# Fitting a helical minibinder to ribosomal protein bS6

How does a binder cover a surface where oily and charged side chains lie side by side? That is the problem posed by small ribosomal subunit protein bS6 from a Clostridiaceae bacterium, whose strands display methionine, leucine and aromatic rings among lysines and glutamates.

Target sequence: MVMNKYETMYIISPTVDDEQGKALVEKFNNLISEHGELEKVEEWGRKKLAYEVQDQKEGYYVLLYFSANPEFPAELERNFKINENILKYLILNKED

Starting 90-residue binder: DERRERLNMLVEMYAIKHFRELAEANGGSESDTDYRNGFLAYLQKKAEKALEENPDISDKEIKEVLKEVFEEVKNMSYDEAYEVFEEALR

All structures and outcomes here come from computation, and no affinity is measured. Each variant is compared with its parent, the best design so far, and changed positions always belong to the binder.

## The helices facing the target's strands

What happens with L to A at position 40 and E to N at position 48, both in helix 2? The pair is predicted to be tolerated. Alanine gives up contact with target L49, while asparagine removes a negative charge near target E52. These effects may cancel, or both may be small. Without an improvement, the parent stays.

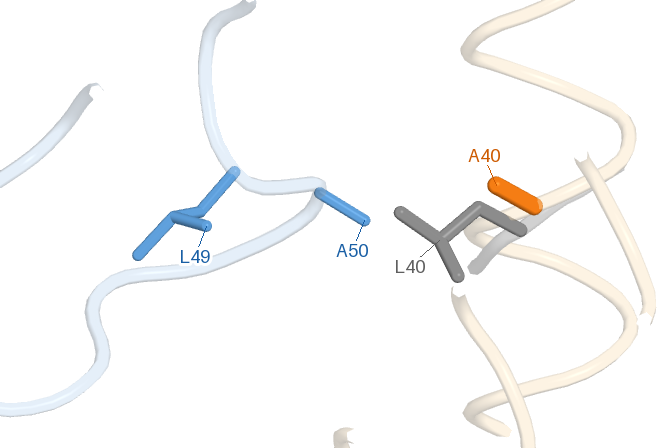
L to A at position 40, with the old side chain gray, the new orange, and target L49 and A50 blue. These views use one predicted model apiece and draw its polar contacts as dashes; the text follows the consensus of the predictions, so the two can differ.

What about E to Q at position 5, N to D at 8, N to R at 37 and A to N at 41? Predicted affinity holds steady. Position 8 gains contact with target Y51 as position 41 loses it, perhaps an even trade, although binder L40 also leaves target L49.

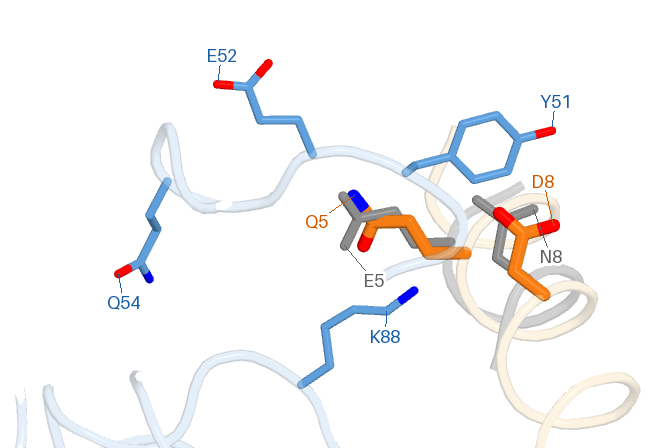
E to Q at position 5 and N to D at 8, with target Y51, E52 and K88.

How does the binder take I to L at position 16, R to Y at 36, E to K at 48 and D to K at 59? The modelled interface is about as good as before. The pose shifts, and leucine keeps target W44 and Y61 while adding K47. Like-charge pairings disappear, but so does packing against target I11 and L49.

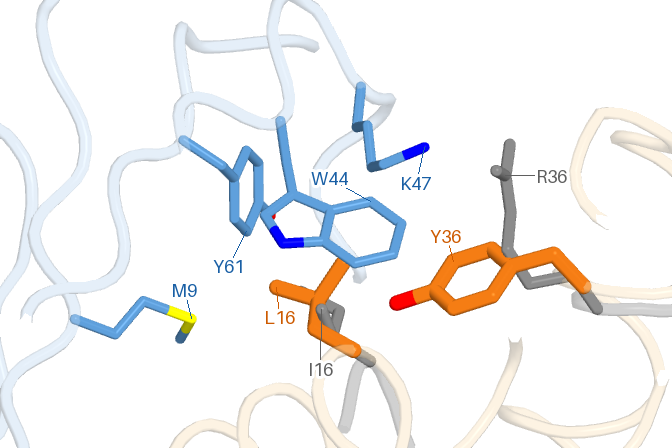
I to L at position 16 and R to Y at 36, with target W44, K47 and Y61.

And R to K at position 6, E to D at 12, E to D at 48 and K to W at 63? Little change in affinity is expected. Lysine still rests on target L90, and binder D12 forms a salt bridge with target K57. Tryptophan exchanges a hydrogen bond to the target's D96 backbone for packing on its L92.

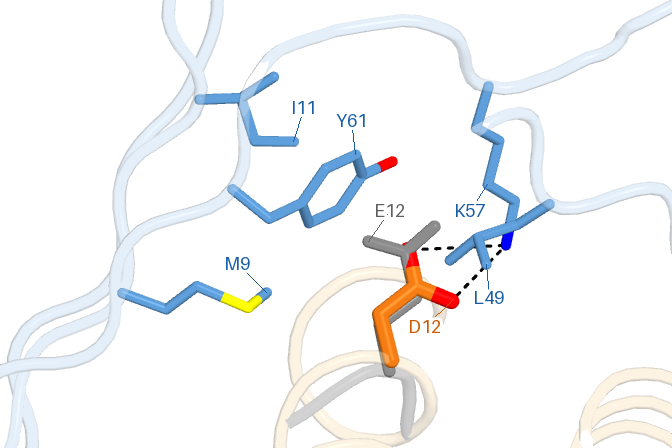
E to D at position 12, with target L49, K57 and Y61.

What follows from L to G at position 10, I to S at 16, Q to D at 44 and E to S at 48? Predicted affinity decreases, and the binder cannot be placed reliably. The parent's L10, I16 and Q44 cover target L90, L92, W44, Y61 and Y51. Smaller or more polar replacements plausibly leave these exposed, and glycine may loosen helix 1.

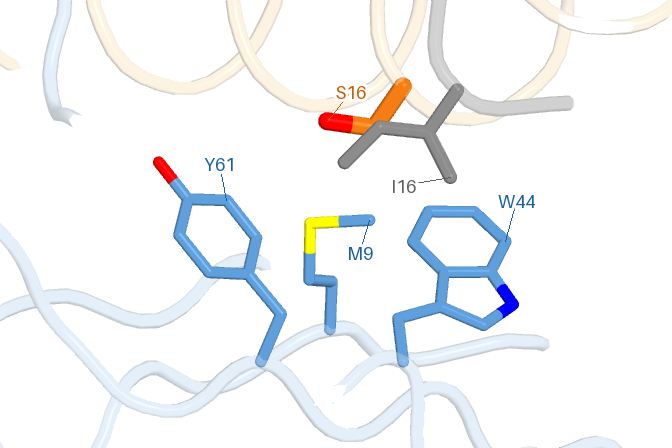
I to S at position 16, with target M9, W44 and Y61.

What do M to R at position 9 and N to P at 37 do? They are predicted to be damaging, and the binding arrangement becomes uncertain. The parent's methionine nestles among target M9, I11, K88, Y89 and L90. A charge may suit this largely nonpolar patch poorly, though proline could also disturb helix 2.

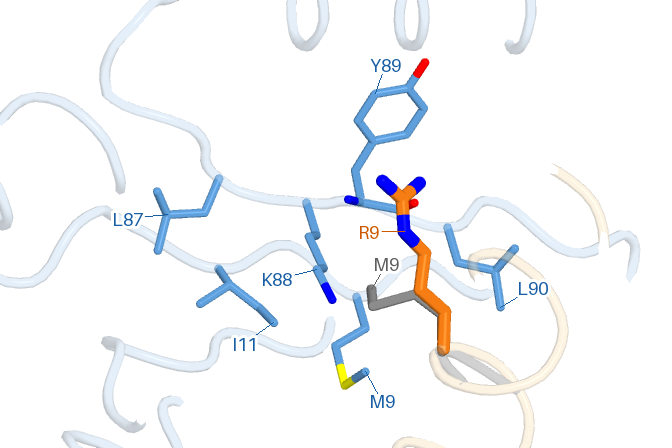
M to R at position 9, overlaid on the parent's pose, with target M9, I11, Y89 and L90.

## The rim and the central face of helix 1

Where do N to E at position 37 and K to R at 63 lead? The modelled interface improves, and both changes are carried forward. Glutamate pairs with the opposite charge of target K48. Arginine, in helix 3, keeps the bond to target D96 and also lies against target L92. The pose shifts too, letting binder R6 hydrogen-bond to the target's I91 backbone, so the benefit may be spread widely.

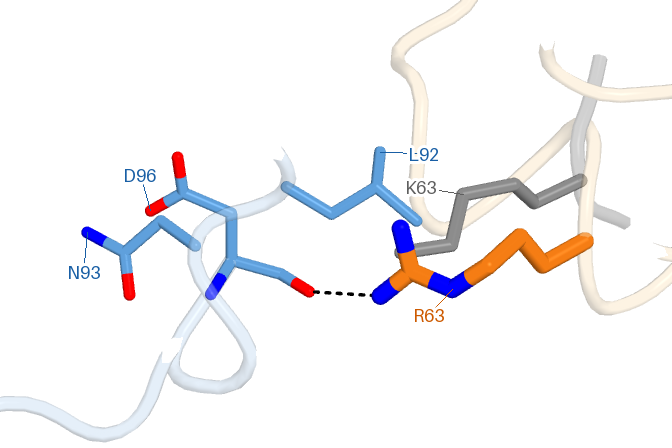
K to R at position 63, with target L92, N93 and D96.

How does this parent respond to E to W at position 5, L to V at 10, K to R at 17 and K to Q at 60? The variant is expected to be a weaker binder. Arginine preserves the salt bridge to target E7, but valine scarcely reaches target L90 and L92, and binder I16 loses target K47 and Y61. These losses may outweigh tryptophan's new packing on target K88.

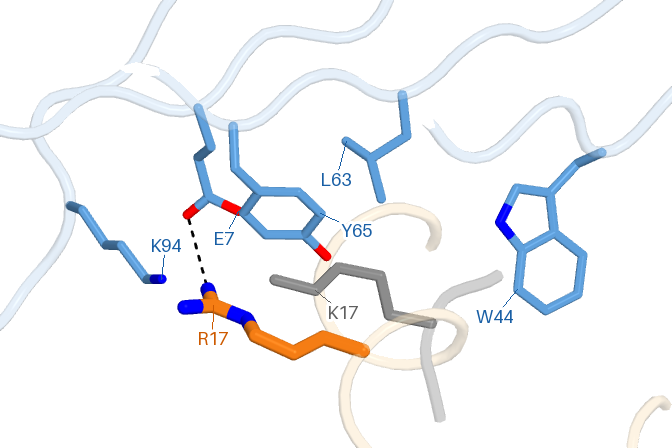
K to R at position 17, with target E7, L63 and K94.

What of I to L at position 16 with R to N at 63? Predicted affinity stays level, and the parent is kept. Leucine covers target W44, K47 and Y61 just as isoleucine does. Asparagine loses the bond to target D96 and most contact with target L92, where binder D59 now settles, possibly compensating.

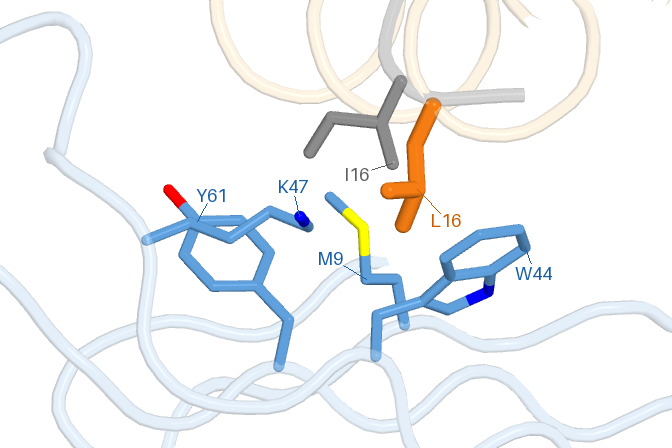
I to L at position 16, with target W44, K47 and Y61.

What comes of E to Q at position 5 and D to K at 59? The pair is expected to reduce affinity. Both positions only graze the target before and after, so their own contacts explain little. Elsewhere, binder R6 lets go of target L90 and I91, and binder R20 and R36 approach target lysines, suggesting an indirect cost.

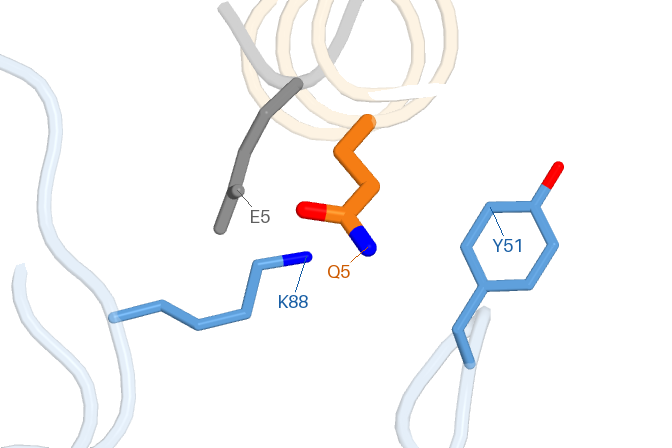
E to Q at position 5, with target Y51 and K88.

How do R to N at position 6 and E to D at 12 fare? The modelled interface deteriorates. Asparagine loses the backbone bond to target I91 and most contact with target L90. Aspartate keeps target Y61 and pairs with target K47, but drops the bond to the target's A50 backbone. Since D12 was tolerated earlier, its effect may depend on context.

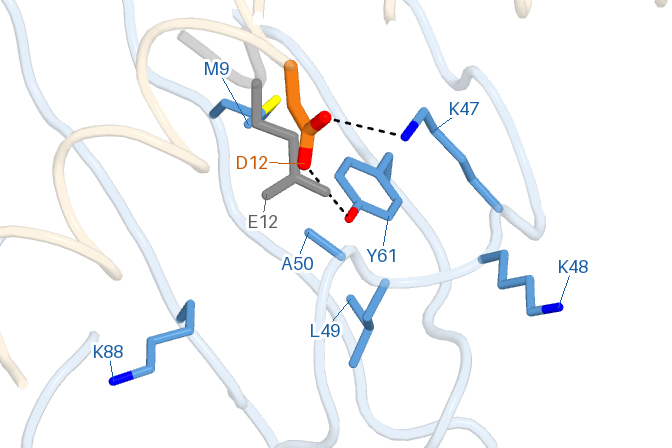
E to D at position 12, with target K47, A50 and Y61.

What is the effect of M to L at position 9, I to L at 16, K to W at 17 and K to F at 60? Predicted affinity decreases sharply, with no dependable pose. Tryptophan cannot reproduce lysine's salt bridge to target E7, and branched leucine may fit poorly where methionine meets target K88, Y89 and L90.

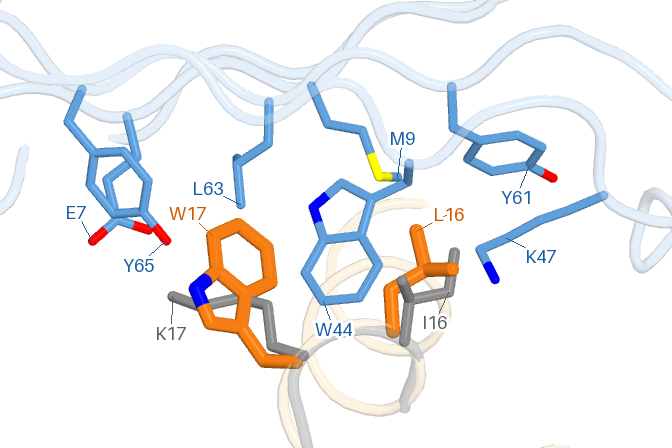
I to L at position 16 and K to W at 17, overlaid on the parent's pose, with target E7, W44 and Y61.

And M to V at position 9, K to W at 17, L to I at 40 and K to Y at 60? This is expected to be a far weaker binder, again of uncertain placement. Like the previous variant, it removes the methionine and the lysines facing target E7 and D96, so their contributions cannot be separated.

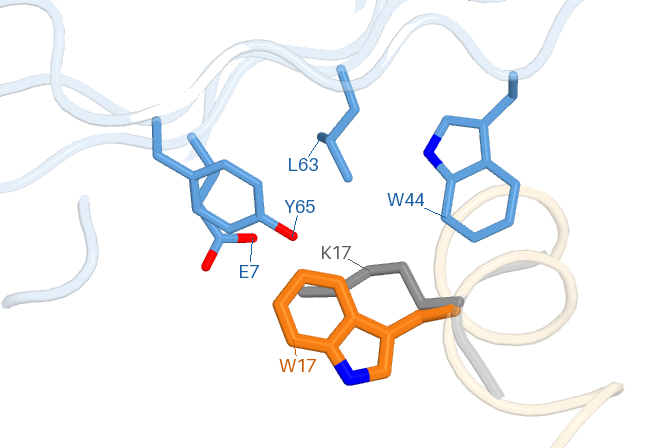
K to W at position 17, overlaid on the parent's pose, with target E7, L63 and Y65.

What results from E to I at position 5, L to W at 10, M to Y at 13 and D to S at 59? The set is predicted to be damaging. Both new rings lie against target L90 and L92, and tyrosine hydrogen-bonds to target E7. Yet binder R6 loses target L90 and I91, and binder K17 loses target L63. Perhaps the added bulk displaces its neighbours.

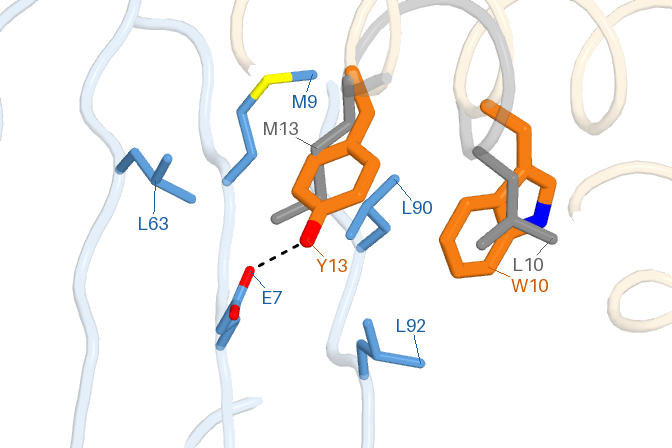
M to Y at position 13 and L to W at 10, with target E7, L90 and L92.

## Around target W44, L49 and Y61

What happens with E to I at position 12 and I to L at 16? Predicted affinity increases, and this variant becomes the parent. Position 12 trades hydrogen bonds with target A50 and Y61 for packing on target M9, L49 and Y51, while leucine also reaches that L49. Together they plausibly bury this oily patch well enough to offset the lost salt bridge between binder E37 and target K48.

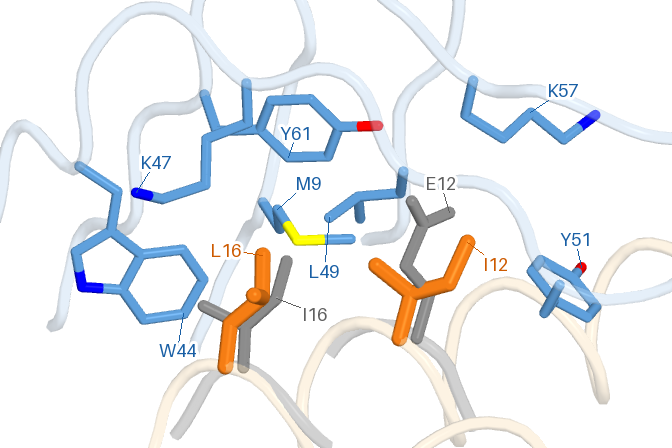
E to I at position 12 and I to L at 16, with target M9, W44, L49 and Y61.

How about N to Q at position 8, L to I at 10, R to L at 36 and L to T at 40? These changes are expected to enhance affinity, and all are kept. Position 36 stops holding a positive charge near target K47 and packs against it, along with target W44 and L49. Glutamine bonds to the target's Y51 backbone, and binder F19 meets target W44. The gains apparently outweigh thinner contact at positions 10 and 40.

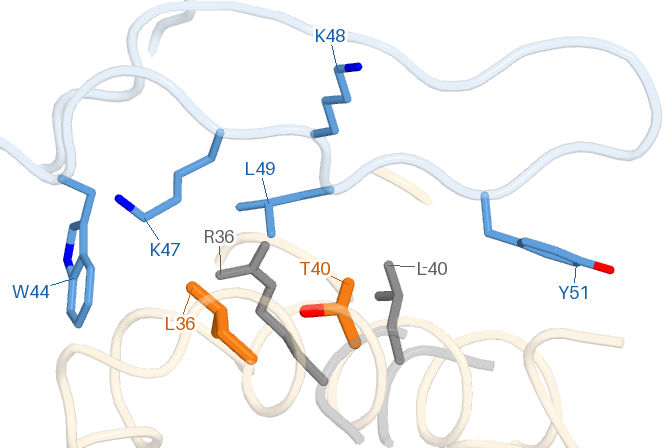
R to L at position 36 and L to T at 40, with target W44, K47 and L49.

Where do E to M at position 5, I to V at 12, K to R at 17 and T to Y at 33 take the design? The modelled interface deteriorates. Valine retains its nonpolar partners and tyrosine leans on target K47, but methionine forfeits a salt bridge with target K88. Arginine, still paired with target E7, sits near the target's positive K94. Poorer charge matching may be responsible.

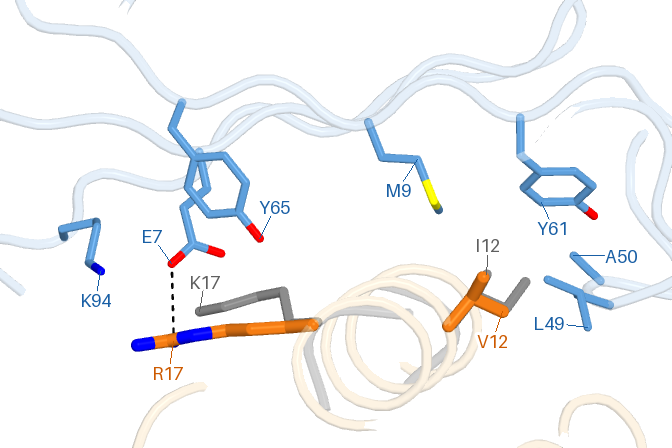
I to V at position 12 and K to R at 17, with target E7, L49, Y61 and K94.

## The patch between target I11 and L90

What do M to F at position 9, K to T at 17, E to D at 30 and E to L at 37 bring? They are expected to reduce affinity greatly. Phenylalanine touches the same residues as methionine, and loop position 30 stays peripheral. Threonine loses the salt bridge to target E7 and leucine a hydrogen bond to target Q56, which may explain part of the drop.

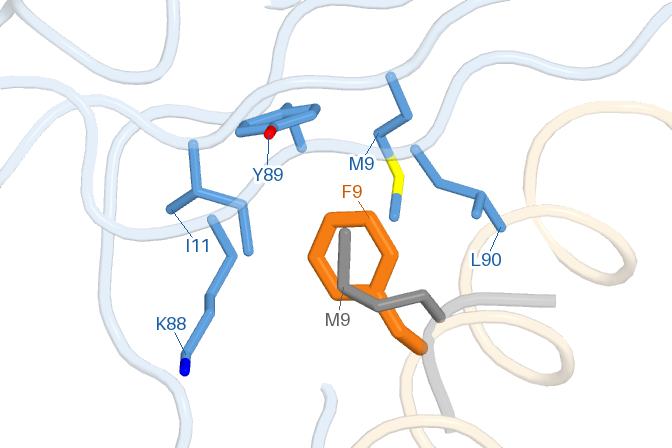
M to F at position 9, with target M9, I11, Y89 and L90.

What about M to R at position 9 with L to I at 16? The pair is predicted to be severely damaging. Arginine bonds to the target's Y89 backbone and retains target L90, but abandons target M9, I11 and K88. Isoleucine swaps target L49 for L63. A hydrogen bond seems poor compensation for that much lost packing.

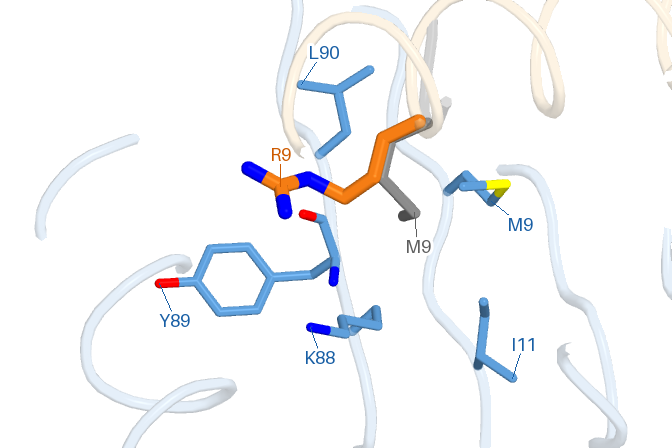
M to R at position 9, with target M9, I11, K88, Y89 and L90.

## The whole interface

The best design carries Q8, I10, I12, L16, L36, E37, T40 and R63. Its interface is confidently modelled, and it is expected to be a far stronger binder than the starting design.

Its sequence: DERRERLQMIVIMYALKHFRELAEANGGSESDTDYLEGFTAYLQKKAEKALEENPDISDKEIREVLKEVFEEVKNMSYDEAYEVFEEALR

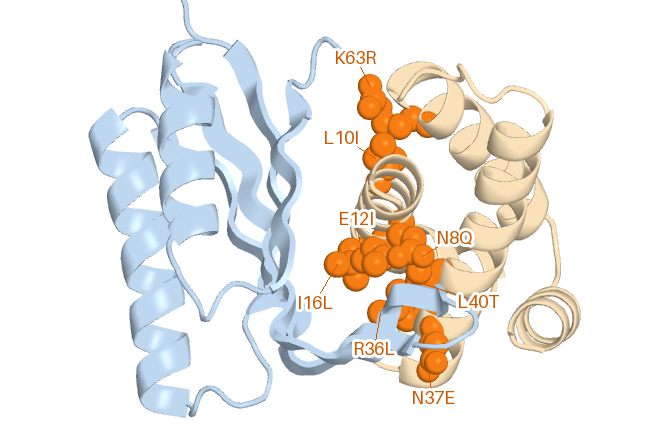
The final complex, with the target pale blue, the binder pale orange and changed side chains as orange spheres.

So what does this target want? The predictions favor a nonpolar stripe along binder helix 1: flexible methionines at positions 9 and 13, leucine or isoleucine at 10, isoleucine at 12 and leucine at 16. Binder F19 and L36 extend that cover over target W44. Around it, they favor matched polar partners: binder K17 for target E7, binder E5 for target K88, binder E37 for target Q56, and binder Q8 and R63 for the target's backbone.

They disfavor sets of changes that strip the stripe, crowd it with rings, or bring positive charges near target lysines. Every variant replacing binder M9 or K17 lowers predicted affinity, so although neither is changed alone, the predictions favor keeping both.